Researcher: The site on this transcriptional regulator mixes acidic side chains with small nonpolar patches, spread over helices and loops. How does a binder cover such a surface without stripping water from charges it cannot pair?

The target is: MSDASDNKSYDWDLIERLLHEVQNSADKAFAPRKYAEEHAAAKAAEGESAGNLDTLKSQAADLEALLLKRGFIESRPEEEGGNGENFVLTPRGSRLLAMIDSGIPGDTGPRQALDNLADPLDPEKFDSIASQPQTSPGAI

The starting minibinder is: MSPLQREVIKHVMRKWKYHREIAYFTIRDYFTPEQLEEFLKNNKNYPEEFREFLRELLERLRQ

The two are predicted to dock like this:
């Protein structure tokens, strides 16, 4: 309880990649462990550590479950190519992606606003901050 | 390579698969063709797909 409220530190680069892959997953199974490998390779190319790869793969799978449970993504309807393992972004998920996927190199403002929350992926807290002008980078 | 150019590469790494034209224009705005070619020579540790994307951009820049 108390340890969760002060230490919810999310890897926004990983979450951004996952949300982009949801947008691109209309005809394929969502593969968070593969996306974790790509995330780790990008970090390594920059001379940064992404940590243990197996841990990162587990984190990506846990994020898929979290994003689904908390209404950022949802199963793709079968009539739209749903296969039980692919998703679409909800309006909440699209808003999250727009906030963390800044078009300006080096811009961390919206991510910092999220990081000031106890849990920025709590649906109520996220919806509240996402409605504020300084954290809303515009419609998409 | 300047610190800003390093940030641009990091930015483009996140975007290139999903926003290819934005990635192209971002690279064009911060790198000359010669600087991009030098980056490719000196940075072979990047994912090959990304390096292939940058080679395509380099060809576009030289047209």
């Amino acid at each position: 309880m108390s340890d969760a409220s002060d230490n919810k530190s999310y890897d926004w680069d990983l979450i951004e990649r996952l949300l982009h892959e949801v947008q691109n997953s209309a005809d394929k199974a969502f593969a968070p462990r593969k996306y974790a490998e790509e995330h780790a390779a990008a970090k390594a190319a920059e001379g940064e550590s992404a940590g243990n790869l197996d841990t990162l793969k587990s984190q990506a799978a846990d994020l898929e479950a979290l994003l689904l449970k908390r209404g950022f993504i949802e199963s793709r309807p079968e009539e739209e190519g749903g296969n039980g393992e692919n998703f679409v972004l909800t309006p909440r998920g699209s808003r999250l992606l727009a906030m963390i996927d800044s078009g300006i190199p080096g811009d961390t403002g919206p991510r910092q606003a999220l990081d000031n929350l106890a849990d920025p992926l709590d649906p109520e807290k996220f919806d509240s901050i996402a409605s504020q002008p300084q954290t809303s980078p515009g419609a998409i | 390579m300047s610190p800003l150019q390093r940030e641009v590469i990091k930015h483009v790494m996140r975007k290139w698969k999903y926003h290819r034209e934005i990635a192209y224009f971002t690279i064009r705005d911060y790198f000359t063709p010669e600087q991009l070619e030098e980056f490719l020579k000196n940075n072979k540790n990047y994912p090959e797909e990304f390096r292939e994307f940058l080679r395509e951009l380099l060809e576009r820049l030289r047209q």

Modeller: We can follow that step by step, comparing each variant with the incumbent, the best design so far. The structures and outcomes all come from computational prediction rather than measurement, so real binding may differ.

Researcher: What does M13L do, in the binder's first helix?

Modeller: Predicted affinity rises, and L13 is kept. Methionine rests against target A42, whereas leucine touches both A42 and E46. Its branched shape may fit this stretch of target helix more snugly.

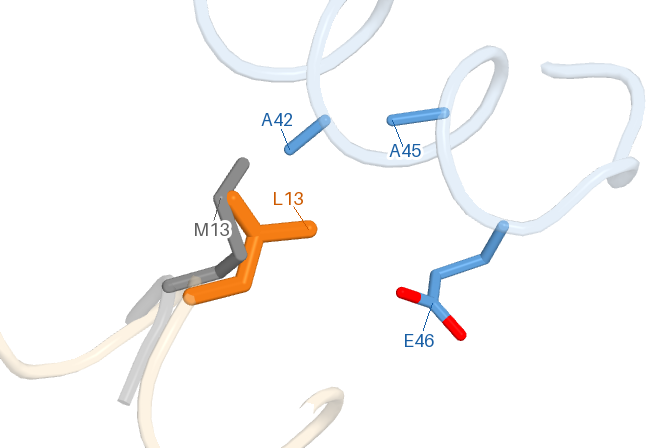
M13L beside target A42, A45 and E46, with the old side chain gray, the new one orange and target residues blue. Dashes in these pictures mark polar contacts in a single prediction; only those that persist from model to model count as bonds in the text.

Researcher: And Y46F, in a binder loop?

Modeller: Predicted binding is about the same, so Y46 stays. Tyrosine lies against target A45 and E46 and hydrogen-bonds to E46. Phenylalanine, lacking the hydroxyl, keeps only the A45 contact, which suggests that the bond adds little.

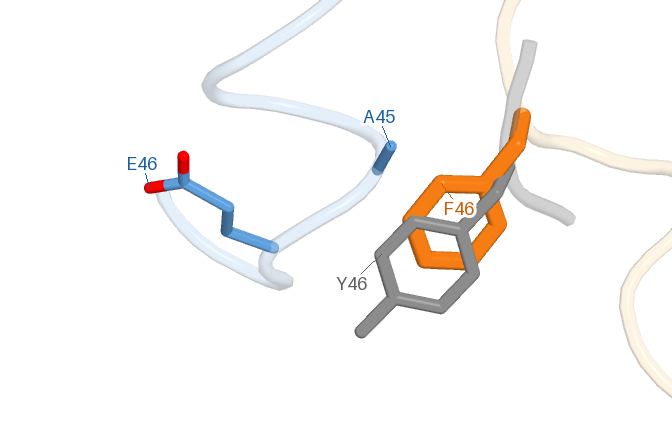
Y46F beside target A45 and E46.

Researcher: What about R14V+P47K, in the first helix and a loop?

Modeller: The calculation strongly disfavors the pair, and both are dropped. Binder R14 lies against target D13 and forms a salt bridge with it, while binder P47 only grazes target A45. The variant has no reliable placement. Losing the charge pair is a plausible cause, but the two changes cannot be separated.

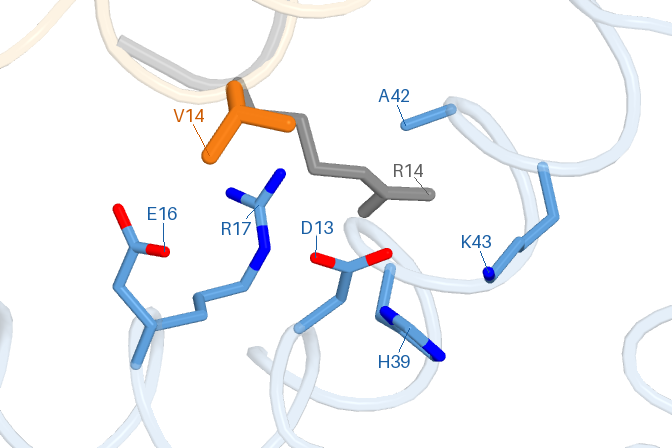
R14V, overlaid on the earlier pose, with target D13, E16, R17, H39, A42 and K43.

Researcher: How does K15N fare, one position along the helix?

Modeller: Predicted affinity falls sharply, so K15 remains. Lysine forms salt bridges with target E16 and D101 and a hydrogen bond to the backbone of target S102. With asparagine, the binder's position becomes uncertain. A short, neutral amide probably cannot link the target's helix and loop in the same way.

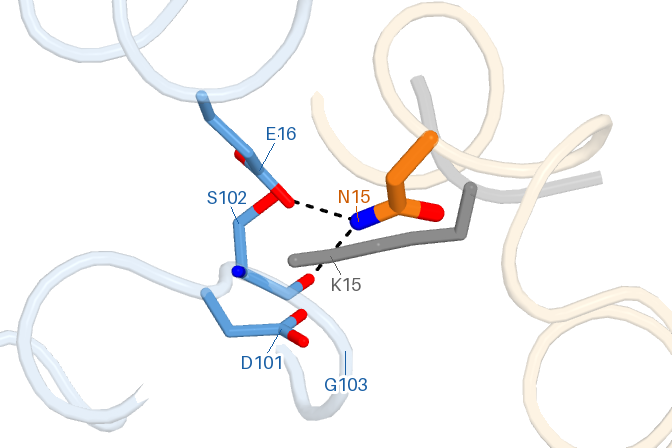
K15N with target E16, D101, S102 and G103.

Researcher: What happens with H11N+Y18D, both on that helix?

Modeller: Predicted binding is far weaker, and neither is kept. Binder H11 lies along target G103, I104 and P105. Binder Y18 rests on target H20 and E21, hydrogen-bonding to E21. No convincing complex emerges for the variant. It removes both rings and may set an acid beside E21, so either change could be responsible.

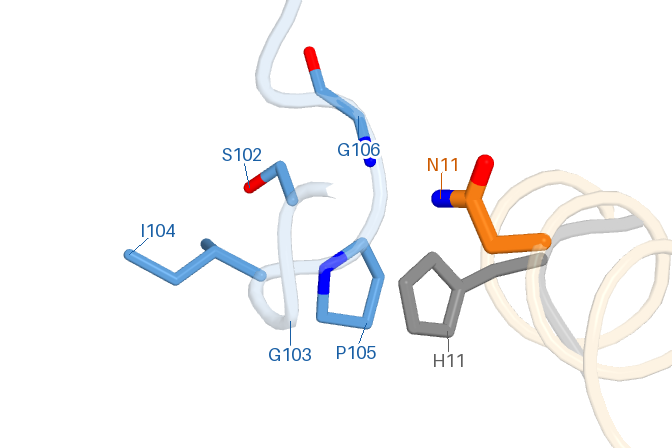
H11N, overlaid on the earlier pose, with target S102 through G106.

Researcher: And H19N, in the loop after the helix?

Modeller: Predicted affinity hardly moves, and the incumbent stands. Histidine touches target H20 and hydrogen-bonds to target D101. Asparagine finds no lasting partner, and binder H11 loses touch with target I104. Those contacts seem dispensable here.

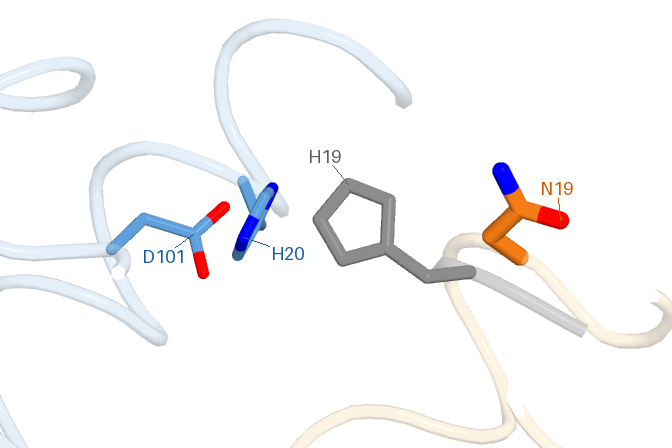
H19N near target H20 and D101.

Researcher: What does K10R do in the first helix?

Modeller: The calculation has no clear preference, so K10 stays. Both side chains lie against target E46 and pair with target E48. Arginine adds a salt bridge to E46, but an extra charge pair may barely repay the cost of displacing water.

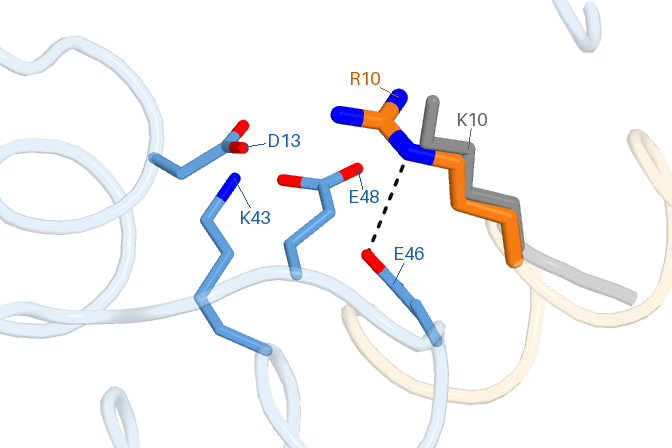
K10R with target D13, K43, E46 and E48.

Researcher: How about the loop change N45Q?

Modeller: Predicted affinity is higher, and Q45 joins the incumbent. Asparagine hydrogen-bonds to the backbone of target A45, while glutamine settles against that residue. The extra methylene may let it cover the small nonpolar patch better.

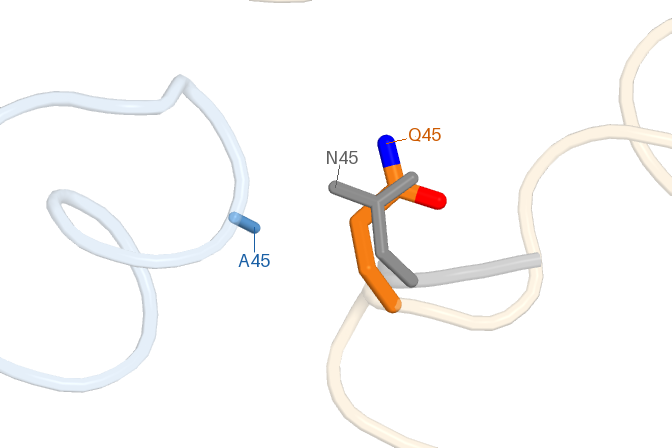
N45Q beside target A45.

Researcher: What comes of K10R+R14D?

Modeller: Predicted affinity is much lower, and the pair is discarded. In the incumbent, binder K10 pairs with target E48, and binder R14 with target D13 and E16. The variant cannot be placed with confidence. Since K10R alone was neutral, suspicion falls on R14D, which would face those acids with another negative charge.

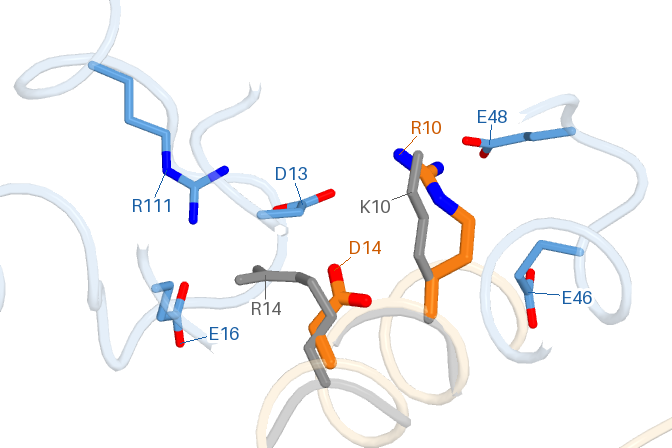
K10R+R14D, overlaid on the earlier pose, with target D13, E16, E46, E48 and R111.

Researcher: And L13Y?

Modeller: It is heavily disfavored by the calculation, so L13 stays. Tyrosine touches target A42 and A45, where leucine touches A42 and E46. Binder Y46 also loses its hold on target E46. Binder R14 now pairs with that glutamate and sits near the positive target K43 instead of R111. The bulky ring seems to disturb its neighbors' fit.

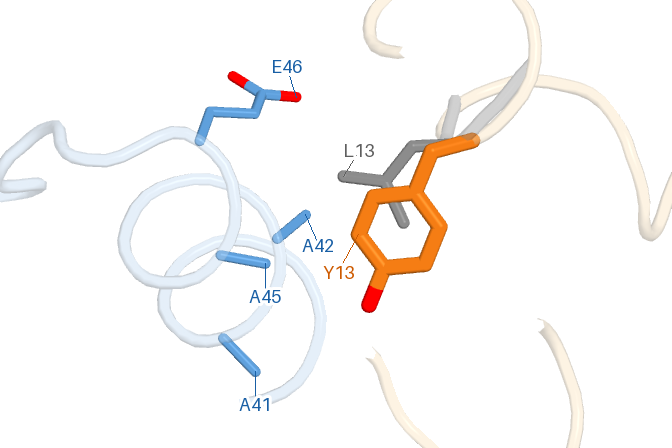
L13Y with target A41, A42, A45 and E46.

Researcher: What does H19K give?

Modeller: Predicted binding is essentially unchanged, and H19 remains. Its hydrogen bonds to target H20 and D101 give way to a salt bridge with D101, apparently an even trade.

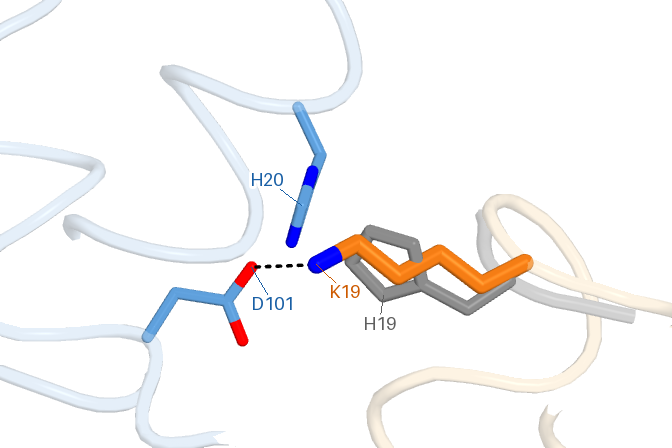
H19K near target H20 and D101.

Researcher: What about I22R, in the binder's second helix?

Modeller: The calculation favors it, and R22 is carried forward. Neither side chain contacts the target consistently at this step. Elsewhere, binder K15 replaces R14 as the positive charge near target R111. These contacts do not explain the gain.

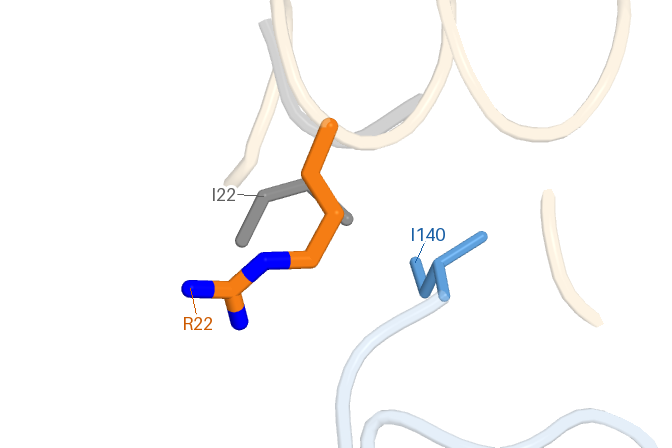
I22R with target I140.

Researcher: How does V8A+K10R fare, back in the first helix?

Modeller: Predicted binding is stronger, and both changes enter the incumbent. Valine sits against target P105, which alanine only brushes, and binder Y30 from the second helix now meets that proline. Binder R10 keeps the salt bridge to target E48 but lacks lysine's contact with E46, and binder R14 also reaches E48. K10R was neutral earlier, so alanine may be making room for a better fit, though no step tests it alone.

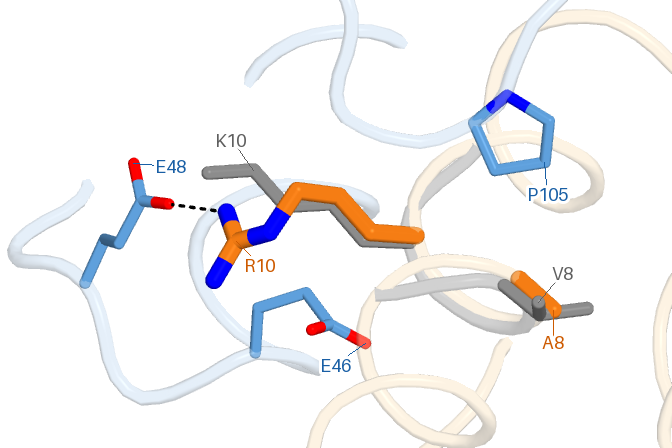
V8A+K10R with target E46, E48 and P105.

Researcher: And E59R, in the fourth helix?

Modeller: Predicted affinity stays level, so E59 is retained. Neither residue has a regular partner on the target. Binder Q45 loses a hydrogen bond that it makes to the backbone of target A45 in the incumbent, at no evident cost.

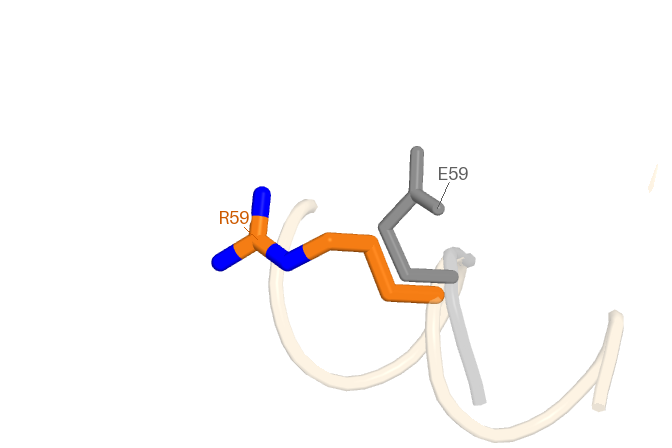
E59R, with no target residue close enough to be drawn.

Researcher: What does A8I do?

Modeller: Predicted affinity falls, and A8 stays. Isoleucine presses against target P105, which alanine scarcely reaches, and binder E7 gains a hydrogen bond to the backbone of target G106. However, binder H11, R14 and Y30 lose their contacts with target I104, E48 and P105, respectively. Bulk here seems to displace more useful interactions, which also fits the comparison with valine.

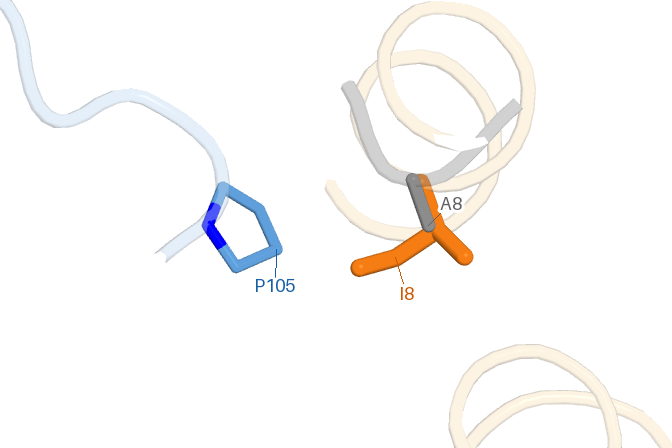
A8I beside target P105.

Researcher: How about H19T?

Modeller: Predicted binding is weaker, so H19 is kept. The hydrogen bond to target D101 disappears with nothing in its place, and binder H11 parts from target I104. Asparagine had similar losses without a penalty, so the contacts alone do not explain this. Threonine's branching may suit the loop poorly, or the intervening changes may matter.

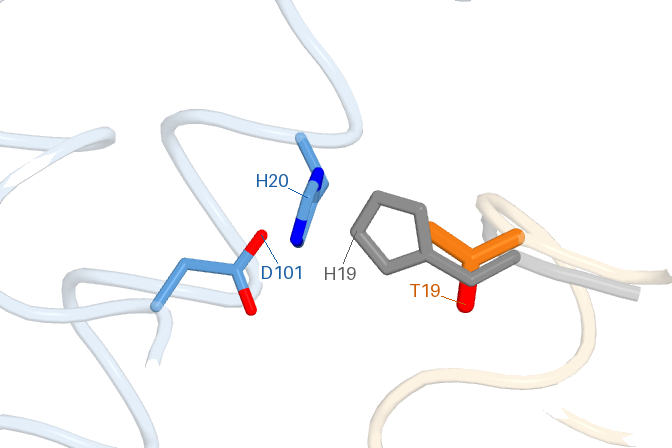
H19T near target H20 and D101.

Researcher: And Y18R?

Modeller: Predicted affinity falls steeply, and Y18 remains. Tyrosine covers target H20 and E21 and hydrogen-bonds to E21, whereas the arginine variant finds no dependable binding position. Although arginine could in principle pair with glutamate, this spot appears to call for the ring's shape.

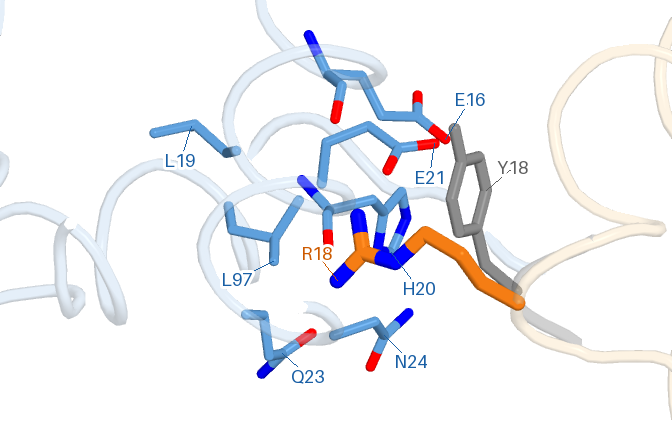
Y18R, overlaid on the earlier pose, with target E16, L19, H20, E21, Q23, N24 and L97.

Researcher: Which design comes out best overall?

Modeller: It carries V8A+K10R+M13L+I22R+N45Q. Its predicted affinity is far higher than the starting design's, and its interface is modelled with confidence.

Its sequence is: MSPLQREAIRHVLRKWKYHRERAYFTIRDYFTPEQLEEFLKNNKQYPEEFREFLRELLERLRQ

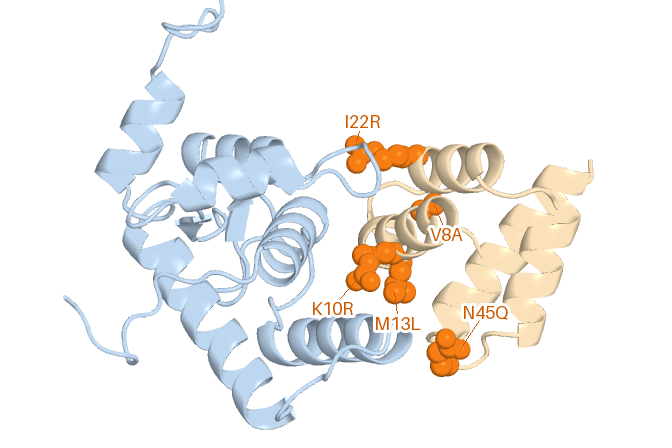
The final complex, with the target pale blue, the binder pale orange and side chains that differ from the start as orange spheres.

Researcher: So what does this target want from a binder?

Modeller: The predictions favor a first helix that brings long, positive side chains to the target's acids. Binder R14 pairs with target D13 and E48, and binder K15 with target E16 and D101. The case for K15 is direct, while that for R14 rests on paired changes. Binder R10, K17 and R22 add salt bridges to target E48, E38 and D101, respectively, although the R22 contact was absent when that change first came in.

Among those charges, they favor closely fitted shapes: binder Y18 over target H20 and E21, leucine at binder position 13 against target A42 and E46, and glutamine at binder position 45 on target A45. Around target P105, a small residue at binder position 8 seems to leave room for binder Y30. Binder H11 lies along the same target loop, though it is never tested alone.

On the binder, the predictions argue against removing the positive charge at 14 or 15, replacing Y18 with a charged residue, or placing tyrosine at 13, isoleucine at 8 or threonine at 19. Extra positive charge at 19 or 59 brings no predicted gain, so where a charge sits appears to matter more than the total.